Sequence variants of a minibinder against a pyridoxamine 5'-phosphate oxidase domain protein

The target is a pyridoxamine 5'-phosphate oxidase N-terminal domain-containing protein from Actinomycetota.

Target sequence: MADTVGELYGAGARRLQDHFDARRLADRLTEITVSESIDDRTAAYIERATYFFLATVDATGFPDVSYKGGRPGFVKVVDEHTLRFPSYDGNGMFRSLGNINETNKVALLFIRQTSKANRIRIHGTAKVLLDPSDIADFEGAEAVIEIAVGRIFPNCPRYIHDLESGTLSEFAPGGPTPPPQPEWKNWDEFVDVLPQEQRP

Starting minibinder sequence: NPSSYAANMKVKLNKKEKRLSVLYGGKEYGIDLESTLADDDTDDEVEEKTIDAVIYFLLMFDDEPEEDVIRRARRSVRRDLQ

Modelled complex:
């Protein structure tokens, strides 16, 4: 399963990391944050989610993104490498399901837009389940999408707005005060690998 | 076991040096609070800013900042401020 998601950083990403003196930082972040399996913390986060964004790729390599919403628990963690979620009645376009049937490559973005902002990205492969026995556990579903997790990692919550309060992130440029530095740049684990211009 | 990391987390504040130490998952993380804590902050302000840093730390590891974990961390910070 992990072999199906490829390298986290391709040549394009590596050239930019070198341009911005960020290669050591990127490698340290990967070491600390990237996992190939769903642990208990991540499972709880996913099972509390009420929405996520699904990225798929069509047969020509062109990406598509859709919103997937439901009640808490609608995304089920089947085991440490497997997620399932329902496909509800829609507009009949079936772009996500069709792309999955053709290319099987997916990414998921789970995001919490509150004062406790957080986000998790998942890379993996997917298949569409149409058998009634697979669908039966998902009330109202016409199909089930099963994800084989290749890698999973959080990202810094910078720029995530608090939609419950309507408050824009203090990190977004152009506000009333200069954006602060994110706190992780003050951790001993990262200070020695920050880009040269950002080192204290 | 990642499910016990937050439950076993220990924090220690050195106000004079403006540093926070977080023991998490058996590993010690050091956090520089020089740009966060002002010299004229009250003890209440130091406490709140320090707890904000602990919450941010947990979120960076995708760990939910549960109420009981945060309460224990707050008690430890208050003790360090005395």
């Amino acid at each position: 399963m992990a072999d199906t998601v490829g390298e986290l950083y391709g040549a394009g990403a590596r050239r930019l990391q070198d341009h911005f003196d960020a290669r050591r930082l990127a490698d340290r972040l990967t070491e600390i944050t990237v996992s190939e399996s769903i642990d208990d913390r991540t499972a709880a986060y996913i099972e509390r989610a009420t929405y996520f964004f699904l990225a798929t790729v069509d047969a020509t390599g062109f990406p598509d993104v859709s919103y997937k919403g439901g009640r808490p628990g609608f995304v089920k963690v089947v085991d440490e490498h497997t997620l399932r979620f329902p496909s509800y009645d829609g507009n009949g376009m079936f772009r996500s399901l069709g792309n999955i049937n053709e290319t099987n490559k997916v990414a998921l973005l789970f995001i919490r837009q509150t004062s406790k902002a957080n986000r998790i990205r998942i890379h993996g492969t997917a298949k569409v389940l149409l058998d009634p026995s697979d669908i039966a556990d998902f009330e109202g579903a016409e199909a089930v999408i099963e994800i084989a997790v290749g890698r999973i990692f959080p990202n810094c919550p910078r720029y995530i707005h608090d939609l419950e309060s309507g408050t824009l992130s203090e990190f977004a440029p152009g506000g009333p005060t200069p954006p602060p530095q994110p706190e992780w740049k003050n951790w001993d684990e990262f200070v020695d690998v920050l880009p040269q211009e950002q080192r204290p | 076991n990642p499910s016990s990391y937050a439950a076993n987390m220990k924090v220690k504040l050195n106000k004079k040096e403006k540093r926070l130490s977080v023991l998490y998952g058996g590993k010690e993380y050091g956090i520089d609070l020089e740009s966060t804590l002002a010299d004229d902050d009250t003890d209440d302000e130091v406490e709140e800013k320090t707890i904000d840093a602990v919450i941010y730390f947990l979120l960076m590891f995708d760990d939910e900042p549960e109420e009981d974990v945060i309460r224990r961390a707050r008690r430890s910070v208050r003790r360090d401020l005395q």

All structures and changes in binding described here are computational predictions rather than laboratory measurements.

The first design carries Leu59Ser, in the binder's second helix, and the model expects weaker binding than for the starting sequence, our initial baseline. Leu59 rests against target Lys116 and makes a backbone hydrogen bond to target Asn118. With serine, the binder cannot be placed reliably, perhaps because a small polar group cannot cover the lysine's hydrocarbon stem.

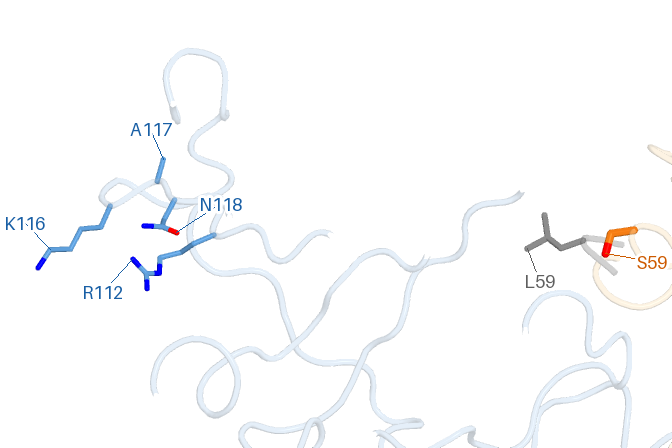
Leu59Ser near target Lys116 and Asn118, with the old side chain in gray, the new one in orange and target residues in blue. Only one of the repeated predictions is pictured each time, with dashes for its possible hydrogen bonds; the text follows the consensus of the predictions, so the two can differ.

The design containing Tyr29Asn, in the binder's third strand, is predicted to bind more loosely. The tyrosine lies against target Glu189, offering a broad surface that asparagine probably cannot match. This variant has no dependable pose in which to check.

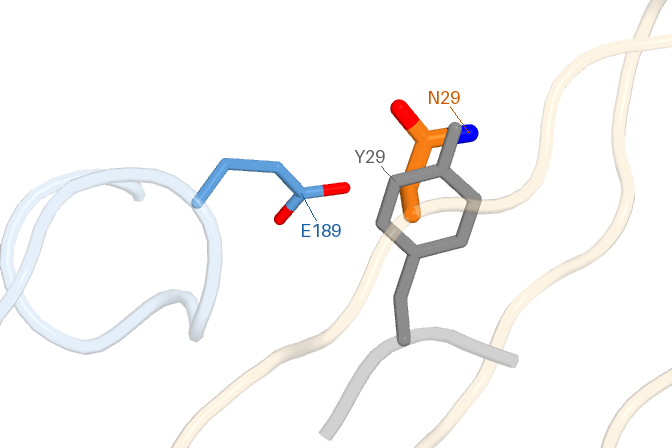
Tyr29Asn beside target Glu189.

In terms of predicted binding, Tyr24Arg in the second strand is a step backward. Tyr24 hydrogen bonds to target Arg41, so the mutation would bring two positive charges together. Repulsion is a plausible cause, though the new arrangement is uncertain.

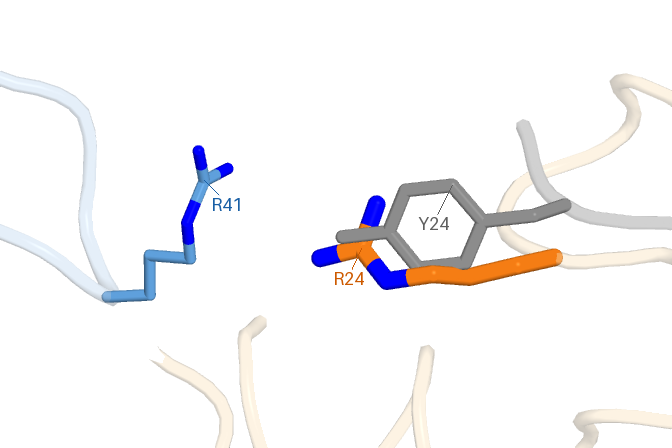
Tyr24Arg with target Arg41.

Given Ala53Leu in the second helix, the model expects diminished binding. Alanine only grazes target Glu183, and the leucine variant yields no trustworthy complex. Leucine may be too long for the available space.

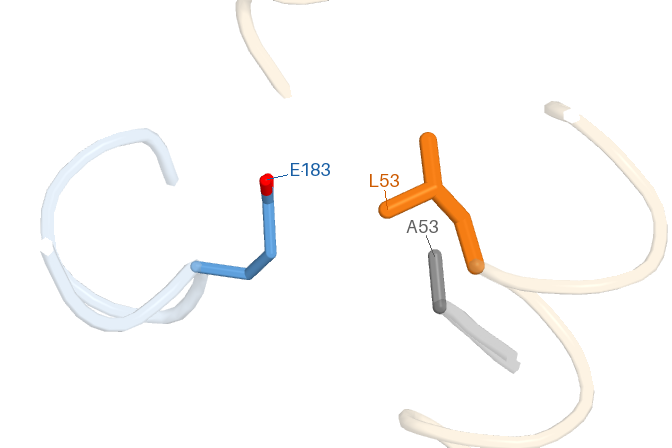
Ala53Leu next to target Glu183.

With Gly30Tyr in the third strand, the binder is predicted to hold the target less tightly. Gly30 forms a backbone-to-backbone hydrogen bond with target Asp188. The mutant's placement is unresolved, but a bulky ring could prevent the two main chains from approaching closely.

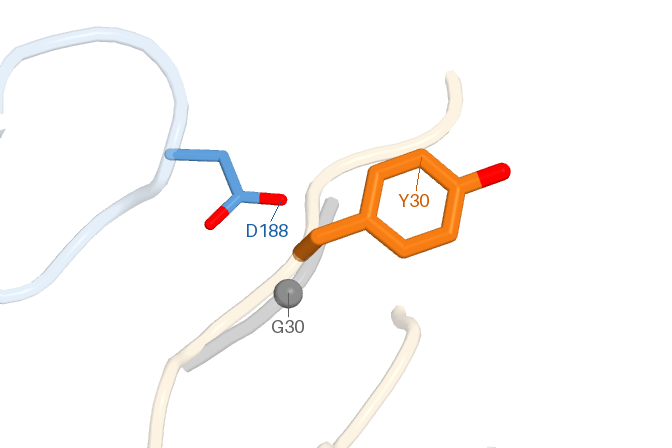
Gly30Tyr alongside target Asp188.

Asp63Gln, in the loop after the second helix, loses ground in computed binding. The aspartate sits against target Arg41 and forms a salt bridge with it. Neutral glutamine gives up that charge pairing, which may be why the model finds no convincing fit.

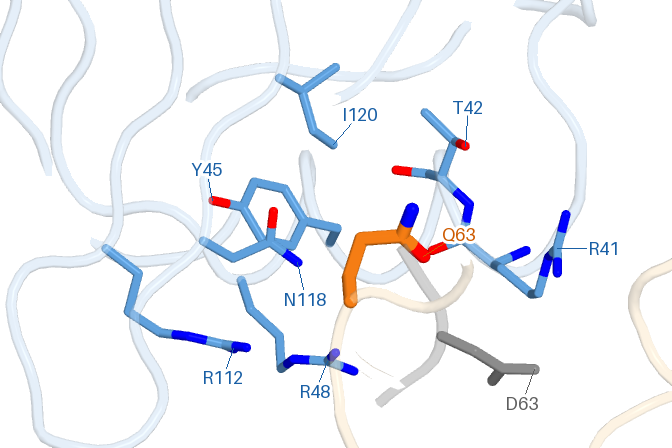
Asp63Gln laid onto the earlier design's pose, near target Arg41, Tyr45 and Arg48.

For Ile31Ala in the third strand, the expectation is reduced binding. Isoleucine presses against target Trp187, while the alanine variant cannot be positioned with confidence. A lone methyl group likely leaves too much of the tryptophan ring uncovered.

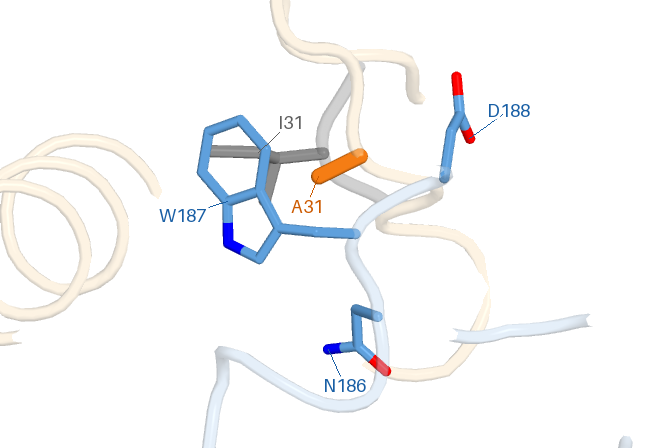
Ile31Ala with target Asn186, Trp187 and Asp188.

The sequence carrying Pro2Trp, in the binder's N-terminal loop, binds more loosely in the model. Proline contacts target Asp39, and where the tryptophan would settle is unclear. Its large ring may be a poor substitute for a compact, rigid residue at this polar spot.

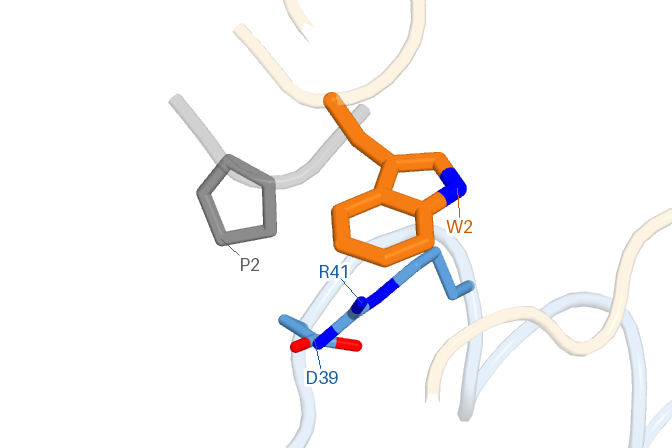
Pro2Trp overlaid on the earlier design's pose, beside target Asp39 and Arg41.

Next door, Ser3Asn is neither a clear gain nor a clear loss in predicted binding. Serine only brushes target Asp40, so exchanging it for another small polar residue may matter little, although the variant's pose is uncertain. The starting sequence remains the baseline.

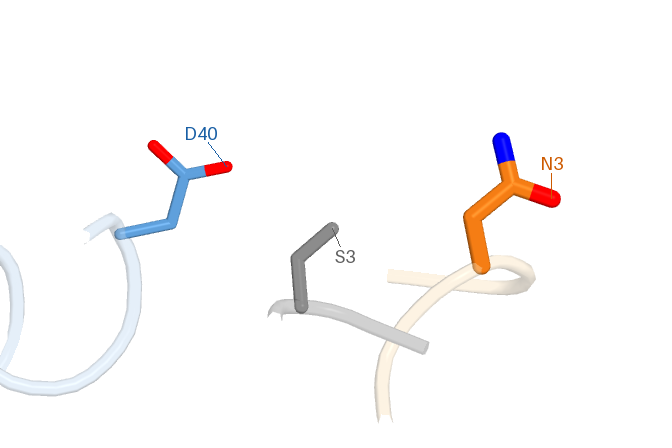
Ser3Asn placed on the earlier design's pose, near target Asp40.

Given Ala53Val in the second helix, the model expects improved binding, and this design becomes the baseline. Like alanine, valine makes only glancing contact with target Glu183, but binder Ile31 now also meets target Asn186. Since leucine fares worse here, a modest increase in bulk may settle the local packing where a longer side chain disrupts it. The contact at position 53 alone does not explain the gain.

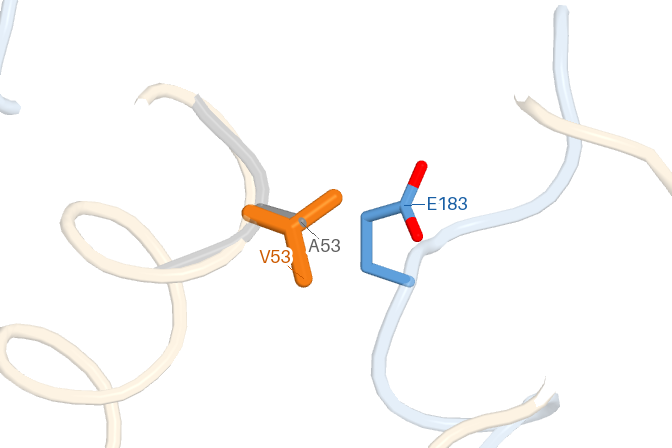
Ala53Val next to target Glu183.

The design that adds Asp63Tyr is predicted to bind more weakly than this new baseline. Here the binder's loop aspartate still leans on target Arg41, though without the salt bridge, and tyrosine gives no reliable complex. Together with the glutamine result, this suggests that a short acidic side chain suits the arginine's surroundings.

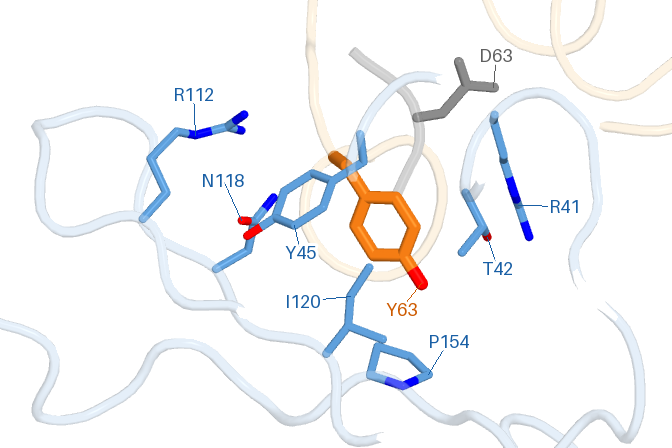
Asp63Tyr among target Arg41, Tyr45 and Arg112.

In the same loop, Asp62Thr is a setback for modelled binding. The baseline's aspartate touches target Ile120, whereas threonine leaves the binder's position in doubt. Threonine branches close to the backbone and might restrict the shape this loop can take.

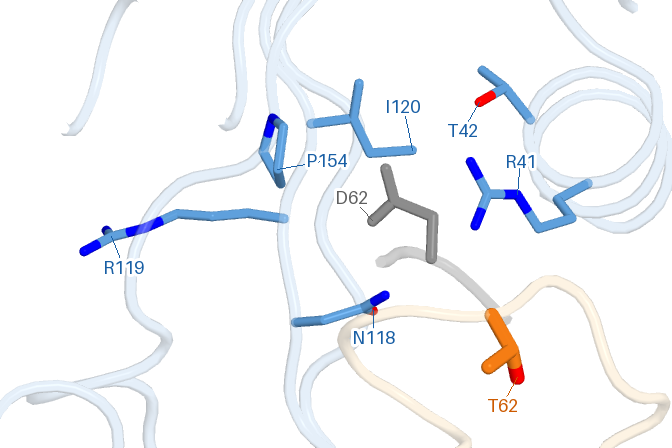
Asp62Thr superimposed on the earlier design's pose, near target Asn118, Ile120 and Pro154.

With Met60Phe in the second helix, the model expects much stronger binding, and the mutation is carried forward. Methionine contacts target Trp184 and Trp187. Phenylalanine keeps both and also reaches target Thr33 and Phe190, so its rigid ring appears to fill this largely aromatic patch more completely. Elsewhere, binder Ser3 meets target Arg41 and binder Ser4 gains hydrogen bonding to target Asp40, while binder Ile31 loses its contact with target Asn186.

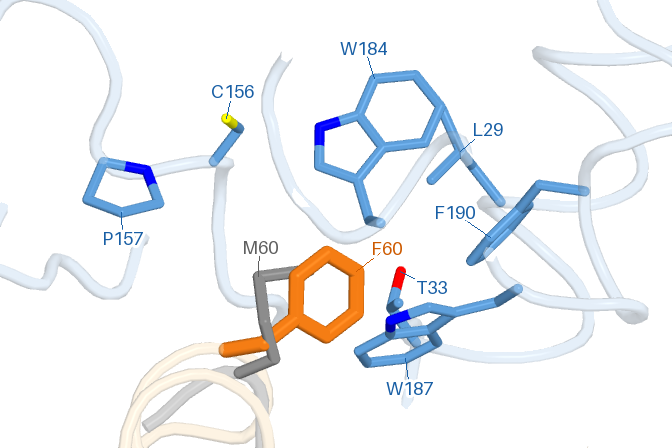
Met60Phe with target Thr33, Trp184, Trp187 and Phe190.

The design adding Asp62Gly is predicted to bind more tightly and takes over as the baseline. Before the mutation, the loop aspartate lies against target Tyr45, Ile120 and Pro154. Glycine only skims these, along with target Arg41 and Asn118. Removing a charge from a mostly nonpolar surface may help, but threonine is also neutral and fares worse, albeit on an earlier baseline. That points to glycine's small size or backbone freedom as part of the explanation.

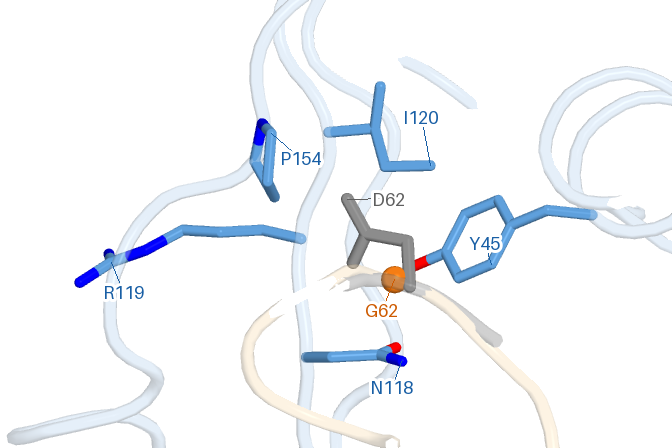
Asp62Gly near target Tyr45, Ile120 and Pro154.

In terms of predicted binding, Phe61Ala at the end of the second helix is a large step backward, so phenylalanine stays. Its ring nestles against target Ile32 and Trp187, whereas alanine makes only faint contact with target Arg41 and Pro154. Binder Lys27 also loses its salt bridge to target Glu189, and binder Glu64 its packing against target Arg48. A new backbone hydrogen bond from binder Asp63 to target Asn118 apparently cannot make up for the vacated hydrophobic space.

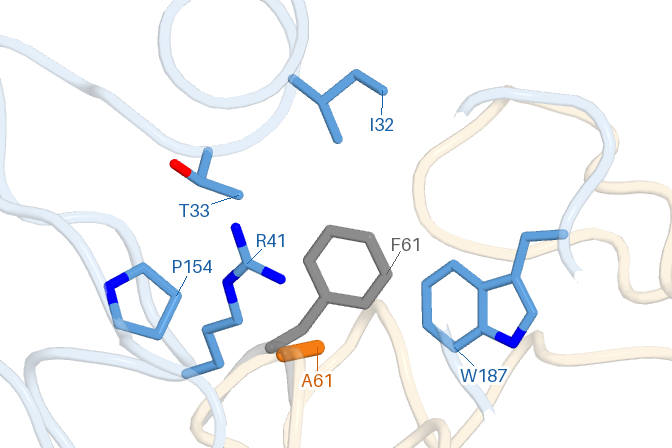
Phe61Ala with target Ile32, Arg41, Pro154 and Trp187.

Given Tyr56Asp in the second helix, the model expects better binding, and the mutation is kept. Tyrosine touches target Pro157, Glu183, Trp184 and Trp187. Aspartate retains only the Glu183 contact and puts like charges close together, so the local chemistry does not account for the result. The benefit may arise elsewhere: binder Tyr5 gains a hydrogen bond to target Asp39, and binder Tyr29 and Ile31 settle against target Trp187 and Asn186, respectively.

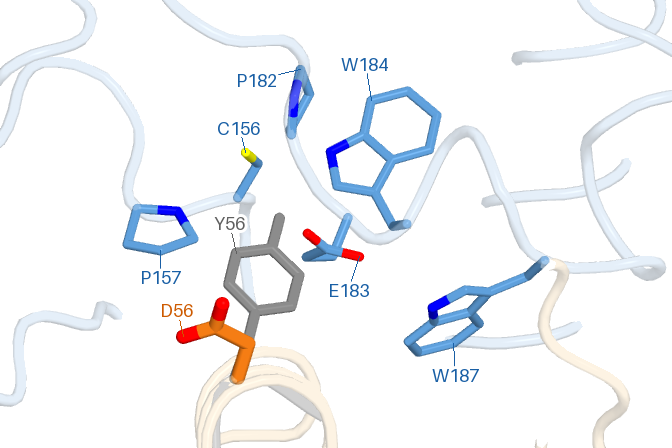
Tyr56Asp near target Pro157, Glu183, Trp184 and Trp187.

The best design overall is therefore Ala53Val/Tyr56Asp/Met60Phe/Asp62Gly. It is predicted to bind far better than the starting sequence, and its interface is modelled with confidence.

Final sequence: NPSSYAANMKVKLNKKEKRLSVLYGGKEYGIDLESTLADDDTDDEVEEKTIDVVIDFLLFFGDEPEEDVIRRARRSVRRDLQ

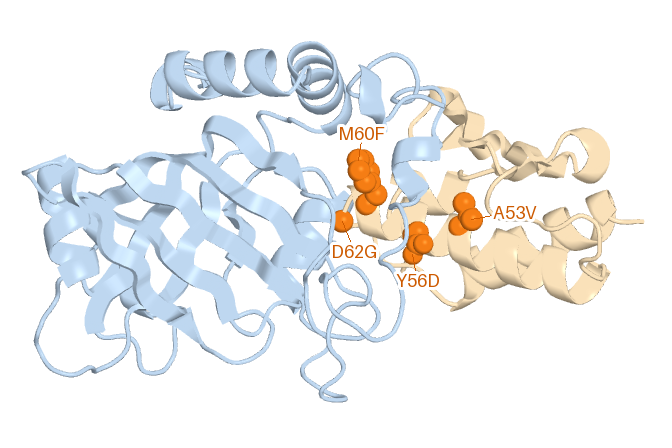
The whole final complex, with the target in pale blue, the binder in pale orange and the side chains that differ from the start as orange spheres.

Against this target, the predictions chiefly favor hydrophobic coverage of Trp187 and its neighbors. Binder Phe60 and Phe61 supply it with aromatic rings, supported by Phe57, Ile31 and Tyr29. Alongside them, binder Gly30 and Asp32 pair their backbones with target Asp188 and Asn186, and binder Leu59 provides a nonpolar surface for target Lys116.

Around that core, the favored design gives the target's charged residues complementary partners. Binder Tyr24 and Asp63 meet target Arg41, and binder Glu64 forms salt bridges with target Arg48 and Arg112. Binder Arg19 and Lys27 pair with target Asp188 and Glu189, although no mutation tests these salt bridges directly.

On the binder, the predictions also prefer compact residues at several positions: valine at 53, aspartate over tyrosine at 56, and glycine at 62. They argue against shrinking the side chains at 29, 31, 59 or 61, placing large rings at 2 or 30, replacing the aspartate at 63, and using arginine at 24, leucine at 53 or threonine at 62.